# A nanobody against a leucine-rich patch of acyl carrier protein

This site on an acyl carrier protein from Streptomyces mixes leucines with glutamates and lysines, mostly on helices. A binder must cover the nonpolar side chains while leaving their charged neighbours either solvated or paired. All structures and outcomes described here come from computation, not from experiment.

Target sequence: MEELRLLPEHERRELVETLVVEEFRSALFMTPQDEFPLDTGFLDMGLTSLRLSEVKLSLEKKLECEISTAALFGHPTAGQLIDHLCA

Starting nanobody: QVQLQESGGGLVQAGGSLRLSCAASGRTDSIYTMGWFRQAPGKEREFVAAVLWDVPFTYYADSVKGRFTISRDNAKNTVFLQMNSLKPEDTAVYYCAGLRSVLSLDVREKYDYWGKGTQVTVSS

Here is the predicted structure of the unmutated complex.
Amino acid sequence: MEELRLLPEHERRELVETLVVEEFRSALFMTPQDEFPLDTGFLDMGLTSLRLSEVKLSLEKKLECEISTAALFGHPTAGQLIDHLCA
Amino acid sequence: QVQLQESGGGLVQAGGSLRLSCAASGRTDSIYTMGWFRQAPGKEREFVAAVLWDVPFTYYADSVKGRFTISRDNAKNTVFLQMNSLKPEDTAVYYCAGLRSVLSLDVREKYDYWGKGTQVTVSS
């Protein structure tokens, strides 16, 4: 069985952060000038449950991982989600 | 269903520069990462650099950091590799490759699509 090689931890975190932030920015229709708050709740930023589900599915596909509904509710900010995905 | 075509290879003196291009065509909507790999005679194909289509993320092998730059032109479905300060050890066949995810972007076995390669020869 071939051993899978992952990016070094720092680069993996940078990749995951970049991907998560850009998916949510797109779902919130943010402009490039808008700073993305890593510590604000997704619902507090006005994200609908439908849009959250779409982001979840897109991230799962690109990262080849499962993000359960429990994981999203337990990590309701981008910063918390990034920390969870990088653990 | 996906075709990758490299161009820009050739012979160059050490210290010189070359720019490789990779045009992607066909059903490319599931490719999230484009990478460059290289294979020198008698060696295994090794990772060089990767770039994501949808986000501003690039990653380089340690041996090429600071000398090579990967970039993309999404409108033309084209990826470039600018190679500066070339060394004889950079001599290899360079392959463009496409990956249907964003993780493991430096893992050769994960890439689904491959070009035929372009030869780069760096003379001392």

Numbering runs sequentially along each chain, without an antibody scheme. Target residues are labelled as such, and all others belong to the nanobody. Each variant is built on, and compared with, the best design so far, called the template.

At the start, Y32 in CDR1 hydrogen-bonds to target K61. CDR2 spreads from target L7 to E22, and CDR3 meets target K62, L63 and E64.

## CDR3 and the edge of CDR2

The replacement D106V is favored by the calculation. In CDR3, the aspartate only grazes target L6 and L7, whereas valine rests against target L6. A nonpolar group probably suits these leucines better than a carboxylate. Although Y32 loses its packing against target K62, this variant becomes the template.

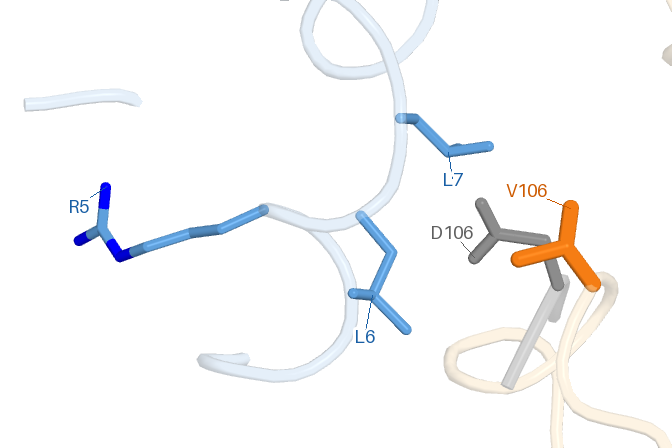
D106V beside target R5, L6 and L7, with the old side chain gray, the new one orange and target residues blue. The close-ups each come from a single predicted structure, whose polar contacts are dashed; the text counts only contacts that most of the models share.

Together, V55A, L103Y and V107A are predicted to be tolerated, without gain, and the template stays. In CDR2, A55 keeps the valine's contacts with target T18, L19 and E22. In CDR3, tyrosine loosens the leucine's hold on target L4, L63 and E64, and A107 gives up a faint contact with target L6. New contacts, including a salt bridge from D54 to target K62, may compensate.

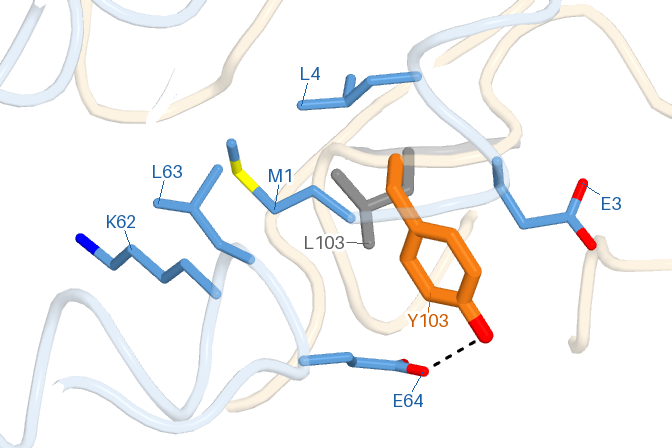
L103Y among target L4, K62, L63 and E64.

Combining L103Y, L105Y and K110I in CDR3 is predicted to be severely damaging, and no reliable complex emerges. In the template, L103 lies against target L4 and L63 and L105 against target L7, while K110 has no steady partner. Two added rings may crowd the interface, but their effects cannot be separated here.

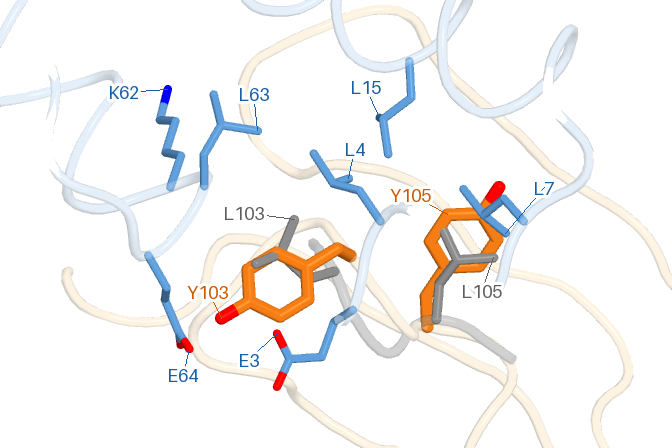
L103Y and L105Y with target L4, L7, L15 and L63.

P56D, in CDR2, is expected to leave affinity about unchanged and is not kept. The proline's packing against target T18 dwindles to a light touch, while S104 gains contact with target E3. The proline ring appears dispensable.

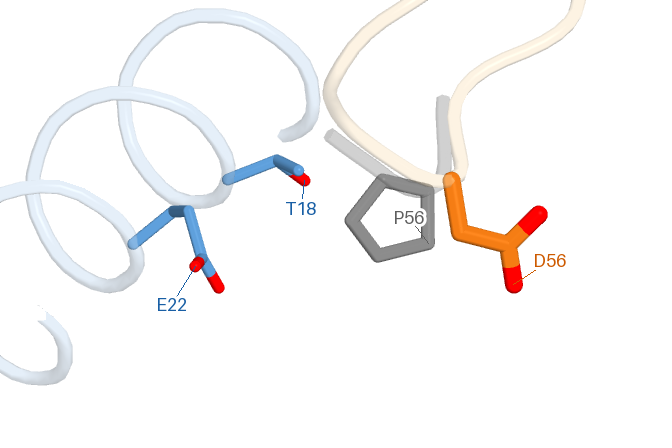
P56D near target T18 and E22.

## Position 105 and target L7

The calculation strongly disfavors P56I with L105H. The original residues contact target T18 and L7 respectively, but the variant cannot be placed with confidence. Since position 56 accepts aspartate, a polar histidine beside target L7 is the likelier cause, though neither replacement is isolated.

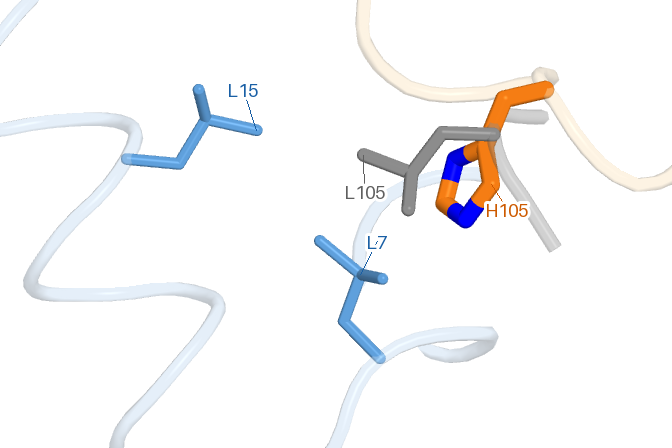
L105H beside target L7 and L15.

L105A alone is expected to reduce affinity sharply, and it yields no dependable binding geometry. Alanine is nonpolar but presumably too short to take over the leucine's packing against target L7.

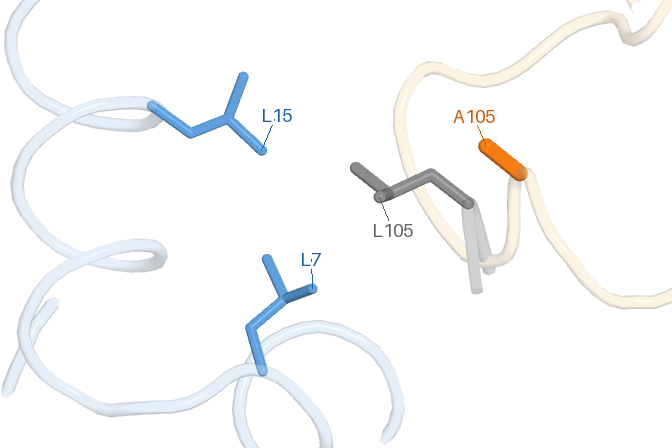
L105A beside target L7 and L15.

Pairing S104I with L105W is predicted to be very damaging. In the template, S104 skims target E3 and L105 meets target L7. Enlarging both may overfill the space, although there is no trustworthy model of the variant to confirm this.

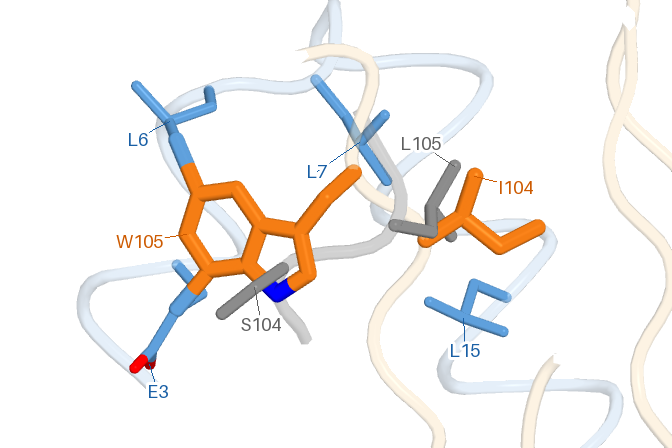
L105W and S104I with target E3, L6, L7 and L15.

The variant carrying L52A, Y59S and L105I is heavily disfavored by the calculation, with no convincing placement. In CDR2, it shortens a leucine near target L15 and L19 and removes the ring covering target L7, P8 and E11. It also changes the branching of residue 105 beside target L7. Any of these could contribute.

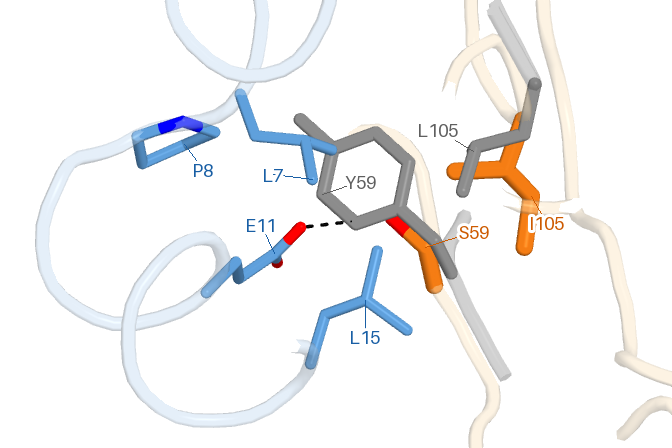
Y59S and L105I with target L7, P8, E11 and L15.

## Position 103 and the CDR2 face

On its own, L103Y is predicted to be damaging. Leucine spans target L4, L63 and E64, whereas tyrosine lies against target E3 and L4. Additions elsewhere, including a backbone hydrogen bond from V102 to target K62, do not make up the difference. The ring seems a poorer fit, a cost that V55A and V107A may have offset earlier.

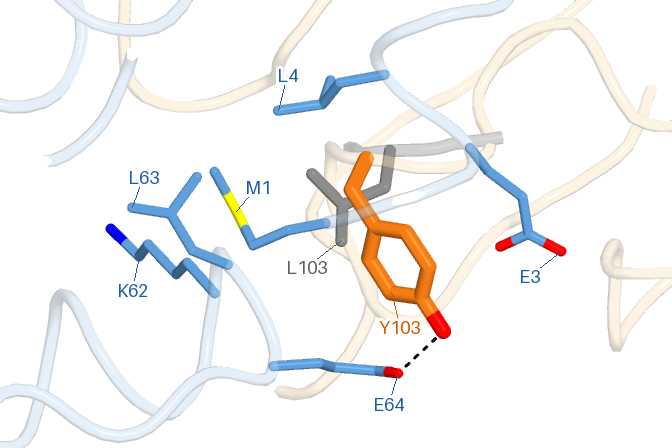
L103Y with target E3, L4, L63 and E64.

F57Y, S101G and L103F together are expected to reduce affinity. Y57 keeps the ring contacts with target E14 and L15 and adds a hydrogen bond to target E11. F103 leaves target E64 but reaches target M1, L4, L15, V16 and L63. Glycine, however, forfeits the serine's hydrogen bond to target E64 and may loosen CDR3, perhaps outweighing the extra packing.

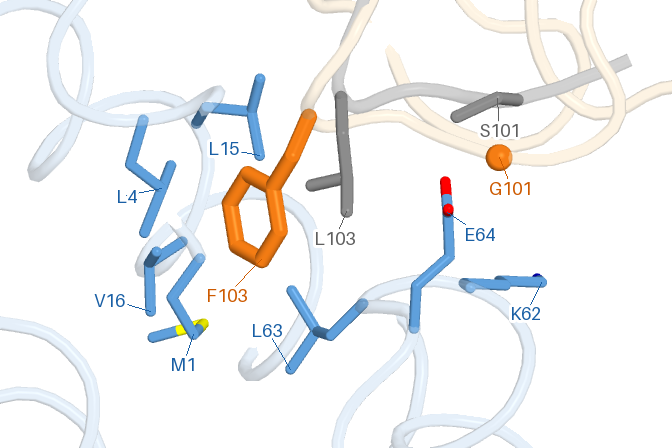
L103F and S101G among target M1, L4, L15, V16, L63 and E64.

The calculation is indifferent to P56N, so the template stands. Like aspartate, asparagine only brushes target T18, again suggesting that the proline's packing there matters little.

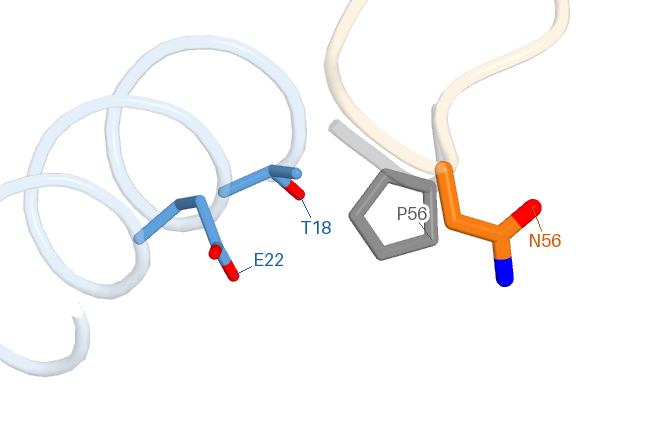
P56N near target T18 and E22.

With Y59S, V102I and L103K, predicted affinity falls steeply and the binding mode becomes uncertain. V102 has only light contacts in the template, with target L15, L19 and K62. Stronger suspects are the loss of the Y59 ring and the new charge between target L4 and L63.

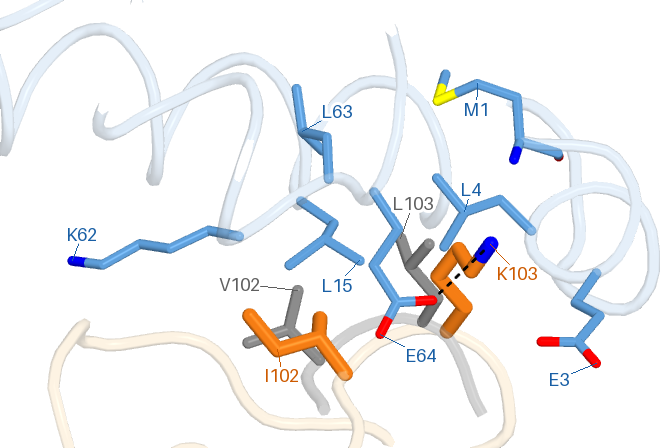
L103K and V102I with target L4, L15, K62 and L63.

The combination of V55K, F57Y and S101G is disfavored by the calculation. K55 retains target E22 but loses target T18 and L19, and it brings positive charge close to target K62. Y57 packs only against target L15, and the hydrogen bond from position 101 to target E64 disappears. The nanobody shifts, drawing L103 off target L4 and E64 and placing E44 near target E2. Repulsion and lost contacts may both play a part.

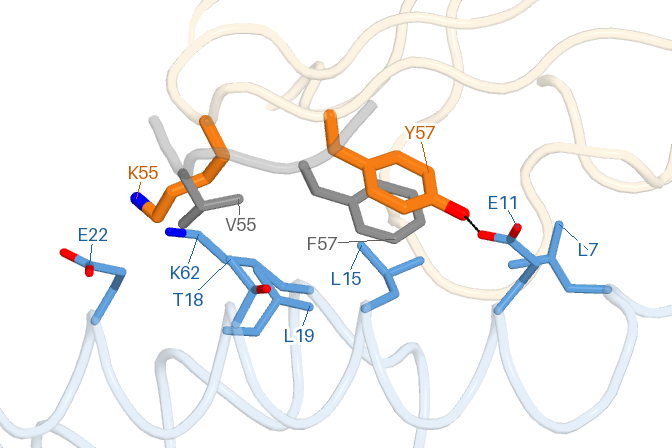
V55K and F57Y with target L15, T18, L19, E22 and K62.

Y59H with L103Y is predicted to be highly damaging, leaving no credible complex. L103Y alone costs less, which suggests that the smaller, more polar histidine is a poor substitute for tyrosine over target L7, P8 and E11.

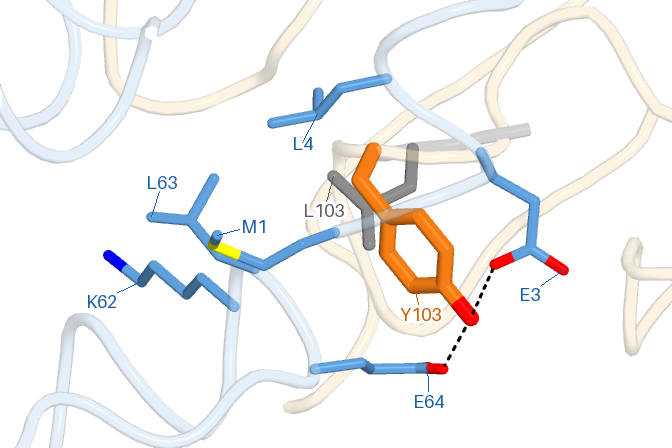
L103Y near target L4, K62, L63 and E64.

## Around target K62, E64 and the leucine patch

P56D, S101N and L105M together are predicted to be advantageous, and all three enter the template. N101 preserves the hydrogen bond to target E64 and adds packing against it, while L103 loses that partner. D56 grazes target T18, and M105 trades packing against target L7 for a light touch on target L15. Elsewhere, Y32 settles against target K61 and K62, and D54 forms a salt bridge with target K62. P56D was neutral alone, so the gain probably involves one or both of the other replacements.

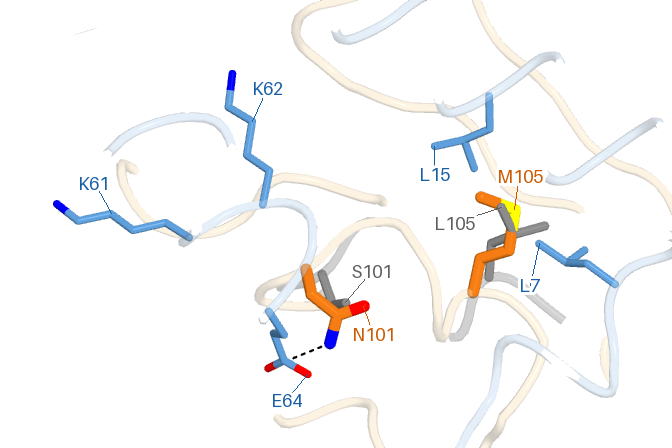
S101N and L105M with target L7, L15, K62 and E64.

For F57I, the calculation predicts a large loss of affinity and finds no reliable arrangement. Phenylalanine lies across target E14 and L15. Isoleucine is also hydrophobic, so the ring's reach and flat face probably matter.

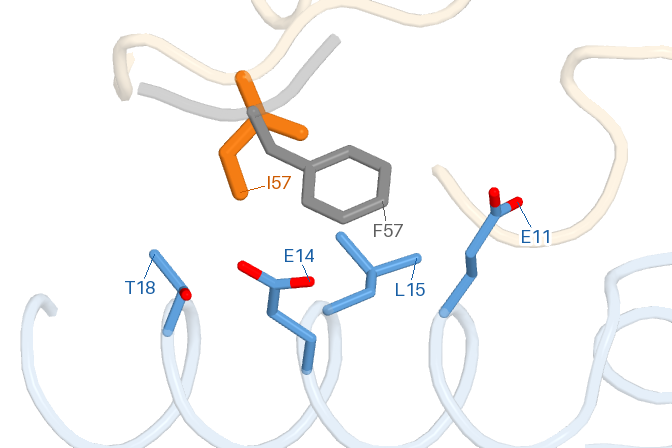
F57I beside target E11, E14, L15 and T18.

Y32F with F57P is strongly disfavored by the calculation, and the variant's position on the target is unresolved. One replacement removes the hydroxyl from the ring against target K61 and K62. The other removes the ring over target E14 and L15 and constrains the backbone. Given F57I, the proline could suffice to explain the loss, leaving the effect of Y32F unknown.

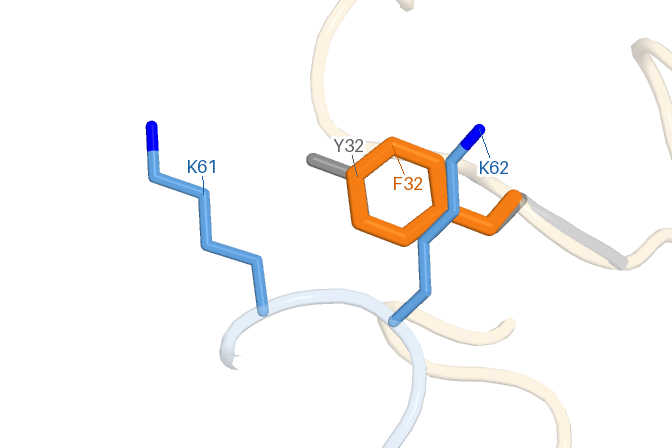
Y32F beside target K61 and K62.

V106W is expected to reduce affinity greatly, and no well-defined complex results. Valine fits against target L6, where an indole is probably too bulky.

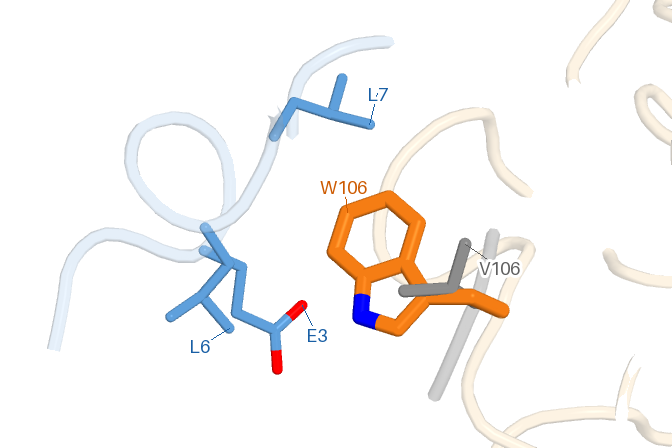
V106W beside target E3, L6 and L7.

L103A with D112N is expected to enhance affinity, and both are kept. In the template, L103 contacts target L15 and L63. A103 instead sits against target L4 and L63, and its backbone hydrogen-bonds to the backbones of target L4 and K62. S104 gains a hydrogen bond to target E64, N101 meets target K62 and M105 closes on target L15, although V55 loses target L19. The smaller side chain plausibly lets CDR3 approach more closely. Position 112, further along CDR3, has no steady target contact before or after, but an indirect contribution cannot be excluded.

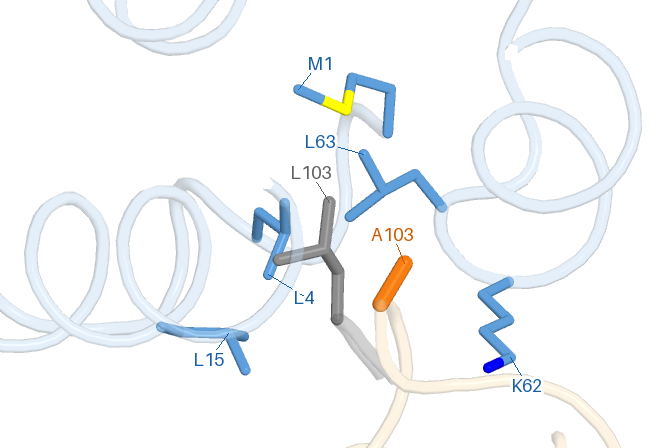
L103A among target M1, L4, L15, K62 and L63.

## The whole interface

The best design carries P56D, S101N, L103A, L105M, V106 from the D106V replacement, and D112N. The calculation strongly favors it over the starting nanobody and models its interface with confidence.

Final sequence: QVQLQESGGGLVQAGGSLRLSCAASGRTDSIYTMGWFRQAPGKEREFVAAVLWDVDFTYYADSVKGRFTISRDNAKNTVFLQMNSLKPEDTAVYYCAGLRNVASMVVREKYNYWGKGTQVTVSS

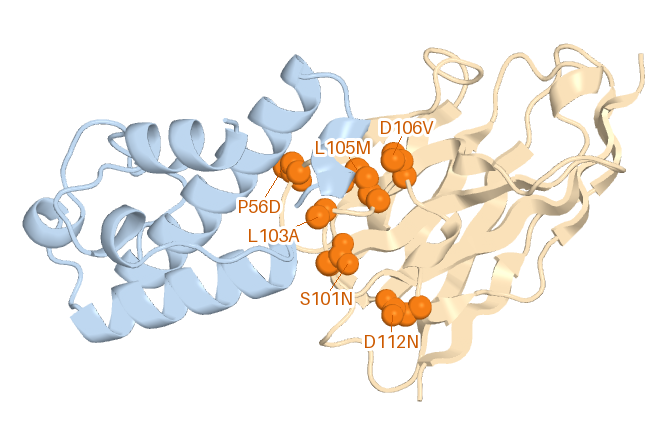
The final complex, with the target pale blue, the nanobody pale orange and side chains that differ from the start as orange spheres.

The predictions favor a binder that covers the target's leucines with closely sized side chains. In CDR2, that means aromatic rings: F57 over target E14 and L15, and Y59 over target L7, P8 and E11. In CDR3, it means leucine or methionine at 105 and a compact nonpolar residue such as valine at 106. Alanine at 103, tested only alongside D112N, appears to make room for backbone hydrogen bonds.

At the charged edge, the favored design places Y32 against target K61 and K62, offers hydrogen bonds from N101 and S104 to target E64, and pairs K110 with target E3. Position 56 accepts proline, aspartate or asparagine.

The calculations argue most directly against losing the ring at 57, or placing tyrosine at 103, alanine at 105 or tryptophan at 106. Combined replacements give less certain warnings against lysine at 55 or 103, serine or histidine at 59, glycine at 101 and aromatic rings at 105.